Tuning a minibinder against a DUF2380 domain

The binder covers a stretch of beta sheet, with neighbouring loops and part of a helix, on a DUF2380 domain-containing protein from a Betaproteobacteria bacterium. Its 67 residues meet this surface through two helices, a loop and a terminal strand.

Target: MLRLITLLAFAGLACAQSSAAEPKSLALMDCELIDDMRPFASEQARREVDQRIVLITAELAKELERRGMYRVLERGSAPGAERIARCWVQKVSNLILNINIEVRNAATDETVYVKSVDIRGNTDETWLRGVRRLVDNIEERRHHLR

Starting binder: SRYRRRIRRRMDERLEVIKAFFPAYLAANGATLASVSAEEYERYFDDHAVLLYDELGWDPDDYEFFQ

The predicted pose of the binder on its target:
């Protein structure tokens, strides 16, 4: 008799812990490149960096959704988003870069948060690692996602 | 945005010494900013920034703001 009551109490606590709020909707804009030397770069170098910008935009959206941090809207649905994300890479050289995100409240246009992460390489691997580190840092401050 | 400008300014401040020597380097090699290739520009900063990374231990988490 007494053991049944104890089991019901544990089940009740588990149910209460599972009723988290749904993630906010997010419109993620294409990541931007800021590189003052781009006009002087080779066509191949420009294409590689442009493709890498596309790669990290996709990785950022994927990681934000996979971790349950945001419901990342498709571009046609973006006008209804609760938050708007802009990201950019500032490139000084092949070893001196950063990746950045700014998230705004769509209703008020106020910045909710900004995070910058240094990247010490200009390859697919280093930029993808930078995205994951960026998302890790935002996830550690989960209360800003509500 | 002001945060984008602030992040750019922080990078400029970190690189101030390297940037200060660049015009003299270009002049010594018969070049100007208008004539330098992206490769030369980037190689100059990479060569000097590696020394800074080794000496200063730059923090990979550069900047944040959370409301």
């Amino acid at each position: 008799m007494l053991r049944l009551i104890t089991l019901l109490a544990f089940a009740g606590l588990a149910c209460a812990q599972s009723s988290a709020a749904e993630p906010k909707s997010l419109a993620l804009m294409d990541c931007e490149l800021i590189d003052d030397m781009r006009p002087f770069a080779s066509e191949q170098a420009r294409r590689e960096v442009d493709q890498r910008i596309v790669l990290i935009t996709a990785e950022l959206a994927k990681e934000l959704e996979r971790r349950g941090m945001y419901r990342v809207l498709e571009r046609g649905s973006a006008p209804g988003a609760e938050r708007i994300a802009r990201c950019w890479v500032q490139k000084v050289s092949n070893l001196i870069l950063n990746i950045n995100i700014e998230v705004r409240n769509a209703a008020t246009d106020e910045t909710v948060y900004v995070k910058s992460v240094d990247i010490r390489g200009n390859t697919d691997e280093t930029w993808l690692r930078g995205v994951r580190r960026l998302v890790d840092n935002i996830e550690e401050r989960r209360h800003h996602l509500r | 945005s002001r945060y984008r400008r602030r992040i750019r300014r922080r990078m400029d401040e970190r690189l101030e010494v390297i940037k200060a020597f660049f015009p003299a380097y270009l002049a010594a090699n018969g070049a100007t900013l208008a004539s330098v290739s992206a490769e030369e520009y980037e190689r100059y900063f990479d060569d000097h920034a590696v020394l800074l990374y080794d000496e200063l231990g730059w923090d990979p988490d550069d900047y944040e703001f959370f409301q």

All structures and outcomes here are computed, and none is confirmed by experiment. Each variant is made from, and compared with, the incumbent, the best design so far. Target residues are marked as such; all others are the binder's.

Problem. Do glutamate in place of Arg6 and lysine in place of Arg14 reduce predicted affinity?

Solution. Yes, they reduce it. On the first helix, position 6 makes no lasting contact either way, and Lys14 keeps the salt bridge to target Asp118. The contacts do not explain the loss.

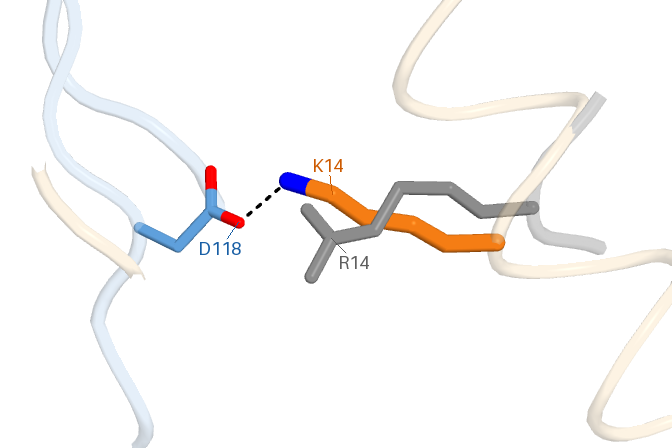
Lysine in place of Arg14 near target Asp118, with the old side chain gray, the new orange and the target blue. The close-ups each come from a single predicted structure, whose polar contacts are dashed; the text counts only contacts that most of the models share.

Problem. Do tyrosine in place of Asp62 and tryptophan in place of Glu64 enhance modelled binding?

Solution. No, they greatly reduce it, leaving no reliable pose. The strand's Glu64 forms salt bridges with target Lys115 and Arg141, which tryptophan cannot do, though the bulky loop substitution may also contribute.

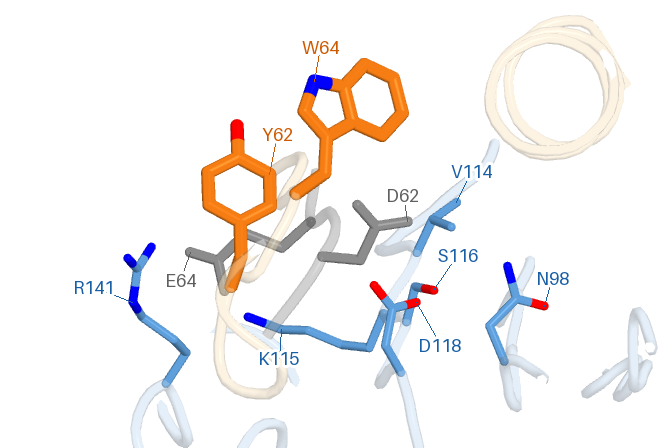
Tyrosine and tryptophan in place of Asp62 and Glu64, near target Lys115, Asp118 and Arg141.

Problem. With tyrosine in place of Arg14, which way does predicted binding move?

Solution. Sharply downward. The binder can no longer be placed with confidence. Losing the positive charge facing target Asp118 is a plausible cause, as is the ring's bulk.

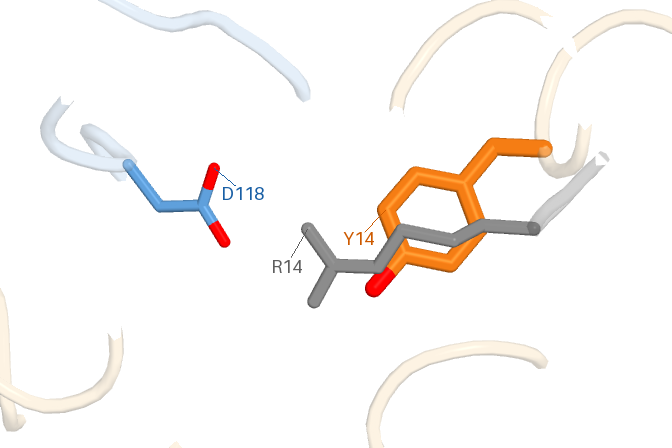
Tyrosine in place of Arg14, overlaid on the earlier pose near target Asp118.

Problem. Is the variant with lysine in place of Tyr41 and tyrosine in place of Phe66 predicted to bind better?

Solution. No, worse. Tyr66 still rests against target Tyr113, Arg141 and His144, but Lys41, on the second helix, only grazes target Met37. That greasy side chain probably prefers an aromatic partner.

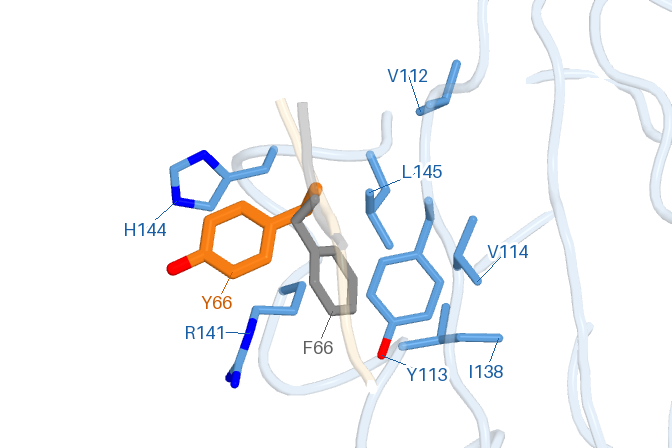
Tyrosine in place of Phe66, near target Tyr113, Arg141 and His144.

Problem. Do alanine in place of Val50 and glutamine in place of Asp61 reduce computed affinity?

Solution. No, it stays about level, and the incumbent remains. Gln61 gains backbone hydrogen bonds to target Asp118, while Ala50 loses a marginal touch on target Leu95. New hydrogen bonds need not bring a net gain.

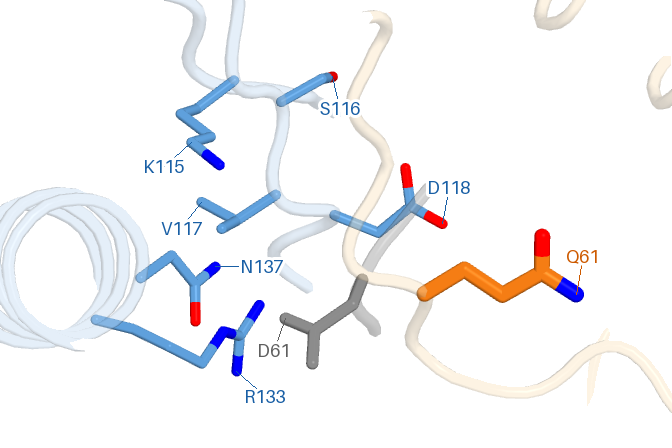
Glutamine in place of Asp61, near target Ser116 and Asp118.

Problem. Do aspartate in place of Gly57 and leucine in place of Tyr63 enhance predicted binding?

Solution. No, they reduce it severely. Leu63 keeps the backbone bond to target Ser116 but loses the ring's packing against target Val114. Position 57 has no stable contact, though replacing glycine could strain the loop.

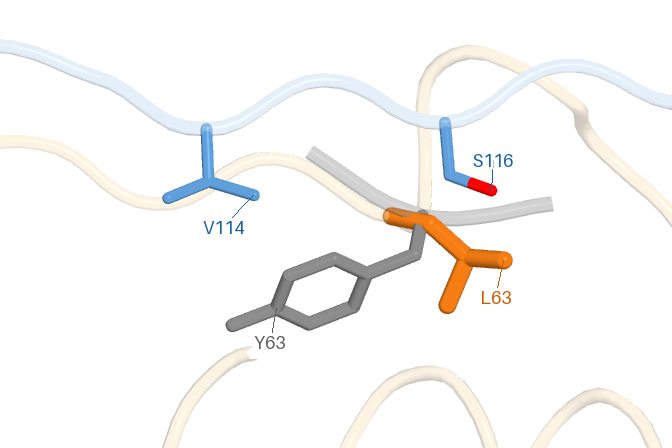
Leucine in place of Tyr63, near target Val114 and Ser116.

Problem. With leucine in place of Tyr44, which way does modelled binding move?

Solution. Upward, and this variant becomes the incumbent. Neither residue holds a target contact, so the effect is presumably indirect, through how the helices settle. Ile7 now meets target Trp88, Val50 meets target Ile96, and Tyr53 hydrogen-bonds to target Asp118, while Met11 and Leu15 lose packing.

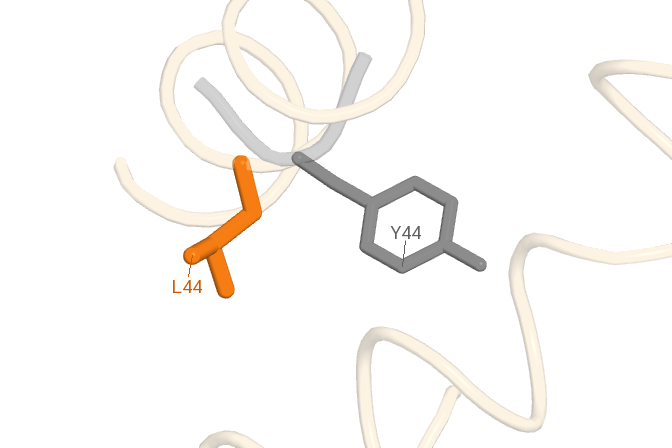
Leucine in place of Tyr44, with the old binder overlaid on the new pose and no target residue close enough to draw.

Problem. Is the variant with glutamine in place of Arg8 and glycine in place of Pro60 predicted to bind better?

Solution. Yes, and both substitutions carry forward. Gln8 preserves packing against target Ile34. Gly60 gives up proline's contacts with target Asp118, but Asp59 gains a salt bridge to target Arg120, and Asp62 settles against target Ser116 and Val117. A more flexible loop may explain this, though neither substitution is tested alone.

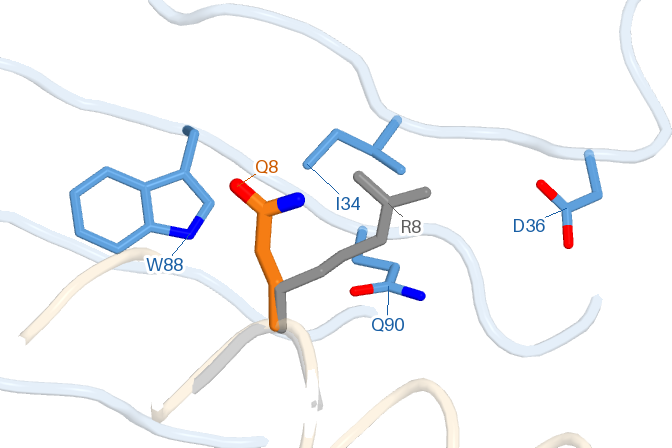
Glutamine in place of Arg8, near target Ile34 and Asp36.

Problem. Does glutamine in place of Phe65 reduce predicted affinity?

Solution. No, it is roughly unchanged, and the incumbent stays. Packing against target Thr111 disappears, but the backbone hydrogen bond to target Val114 survives, suggesting that the main chain matters most here.

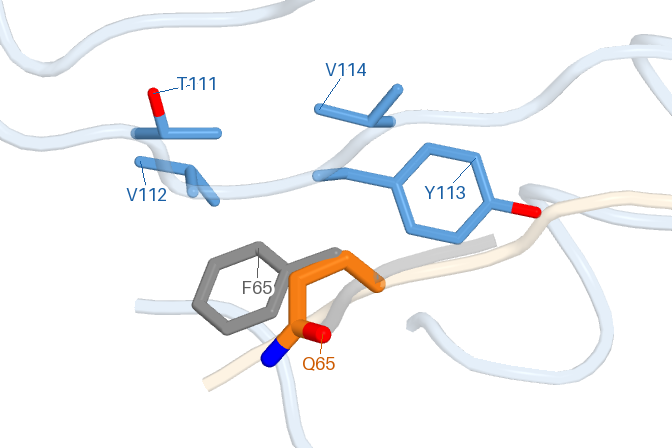
Glutamine in place of Phe65, near target Thr111 and Val114.

Problem. Do tyrosines in place of Arg4 and Phe66 enhance computed binding?

Solution. No, it is essentially unaltered, and neither is kept. Tyr4 trades the salt bridge to target Glu32 for a hydrogen bond and broader packing, perhaps an even exchange. Tyr66 retains the ring's contacts and adds target His144, which points further to Lys41 as the cause of the earlier loss.

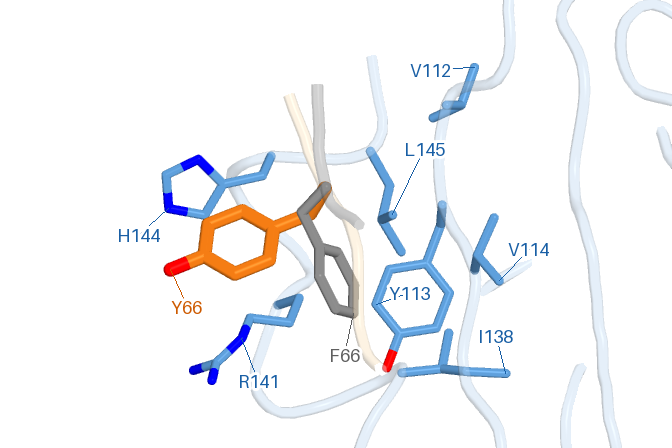
Tyrosine in place of Phe66, near target Tyr113, Arg141 and His144.

Problem. With isoleucine in place of Glu64 and methionine in place of Phe66, which way does predicted binding move?

Solution. Downward. Ile64 touches target Lys115 but forfeits the salt bridges, and Met66 only brushes target Val112 and Tyr113, losing target Arg141. Either the missing charge or the missing ring could be responsible.

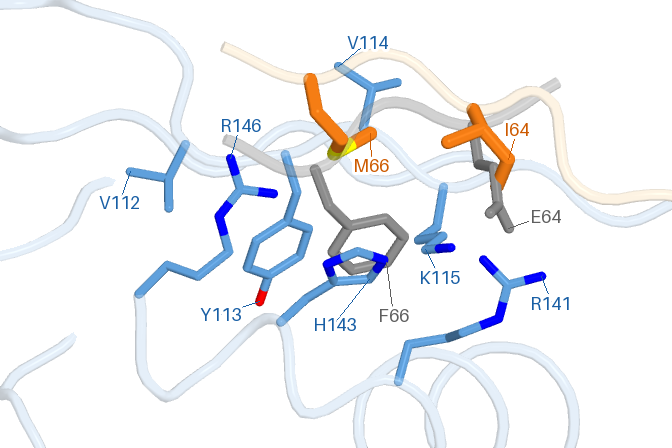
Isoleucine and methionine in place of Glu64 and Phe66, near target Tyr113, Lys115 and Arg141.

Problem. Is the variant with tyrosine in place of Phe65 predicted to bind better?

Solution. No, comparably, so phenylalanine stays. Both residues lie against target Thr111 and pair through the backbone with target Val114; the hydroxyl finds no partner on the target.

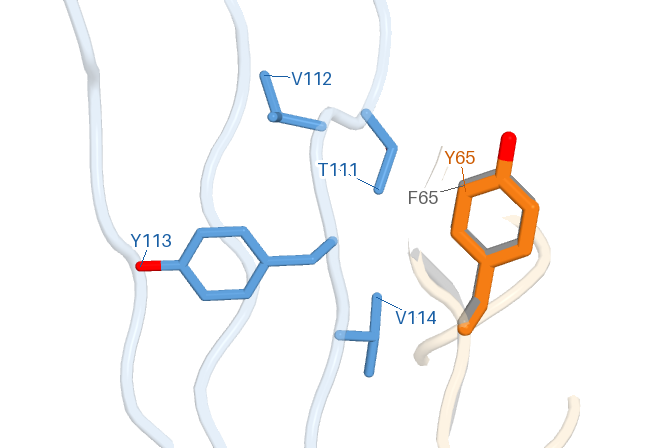
Tyrosine in place of Phe65, near target Thr111 and Val114.

Problem. Do tryptophan in place of Phe45 and leucine in place of Phe65 reduce modelled affinity?

Solution. No, it holds about steady, and the incumbent stands. Trp45 stays against target Ser93 and adds a hydrogen bond to the backbone of target Val92. Leu65, like glutamine, loses target Thr111 but preserves strand pairing.

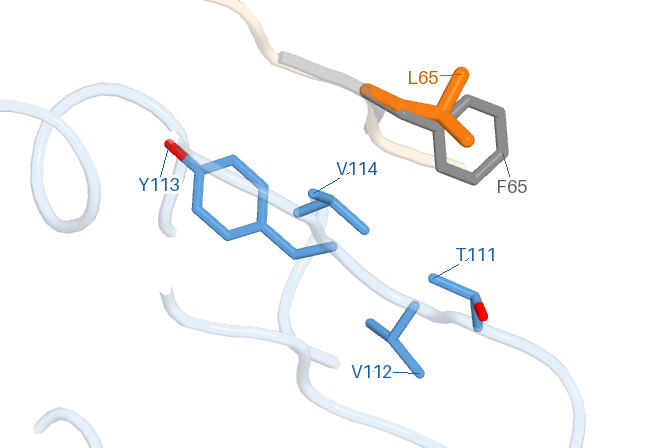
Leucine in place of Phe65, near target Thr111 and Val114.

Problem. Do histidine in place of Tyr3 and glutamate in place of Asp62 enhance predicted binding?

Solution. Yes, and this variant becomes the incumbent. His3 keeps the packing against target Thr111 and Val114. Glu62 reaches a salt bridge with target Arg133 and bonds to the backbone of target Asp118, despite their like charges. Meanwhile, Arg10 takes over from Arg14 in pairing with that aspartate. Glutamate's extra length plausibly helps, but its share is not isolated.

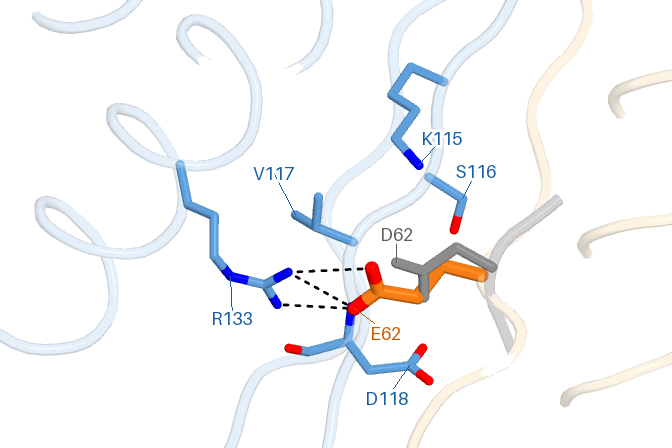
Glutamate in place of Asp62, near target Val117, Asp118 and Arg133.

Problem. With arginine in place of Tyr63 and valine in place of Glu64, which way does computed binding move?

Solution. Steeply downward. Both positions let go, losing packing against target Val114, backbone pairing with target Ser116 and salt bridges to target Lys115 and Arg141. Adding positive charge while removing an acid probably suits this basic patch poorly.

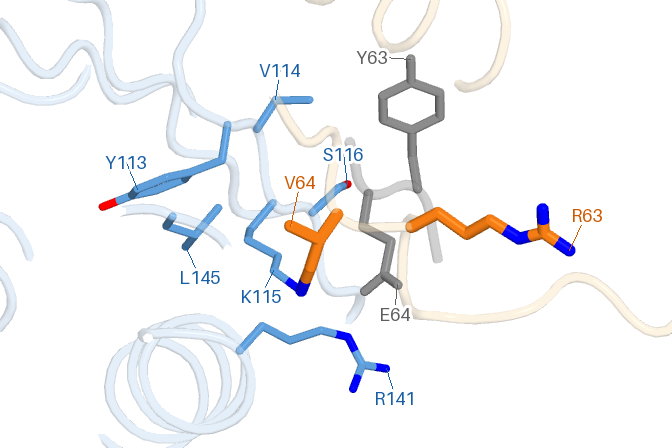
Arginine and valine in place of Tyr63 and Glu64, near target Val114, Lys115, Ser116 and Arg141.

Problem. Is the variant with histidine in place of Arg4 and isoleucine in place of Asp46 predicted to bind better?

Solution. No, much worse. His4 still touches target Trp88 but loses the salt bridge to target Glu32, and Ile46 loses the hydrogen bonds to target Asn94. The earlier tolerance of tyrosine at position 4 casts suspicion on Ile46, although that tyrosine keeps a bond to target Glu32 that histidine lacks.

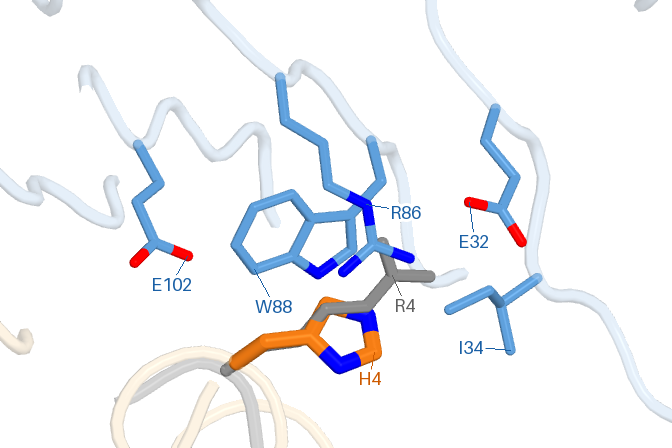
Histidine in place of Arg4, near target Glu32 and Trp88.

The best design carries His3, Gln8, Leu44, Gly60 and Glu62. It is predicted to bind far better than the starting binder, with a confidently modelled interface.

Final binder: SRHRRRIQRRMDERLEVIKAFFPAYLAANGATLASVSAEEYERLFDDHAVLLYDELGWDGDEYEFFQ

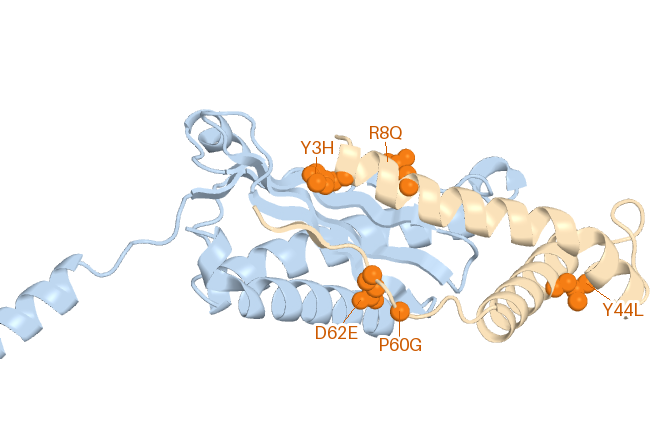
The final complex, with the target pale blue, the binder pale orange and the substituted side chains as orange spheres.

The predictions favor a binder whose tail pairs with the target's strand from Val112 to Ser116, with aromatic rings at positions 63 and 66 and acids at 62 and 64 facing target Arg133, Lys115 and Arg141. Position 65 accepts aromatic, aliphatic or polar side chains.

On the helices, they favor a positive charge near target Asp118, a polar partner for target Glu32 at position 4, a ring at 41 and a hydrogen-bonding aspartate at 46. Leucine at 44 helps without direct contact, and glycine at 60 may too. Several of these preferences rest on paired substitutions, but together they argue against replacing the charged anchors at 14, 46 and 64 with uncharged, greasier residues, or removing the rings at 41, 63 and 66.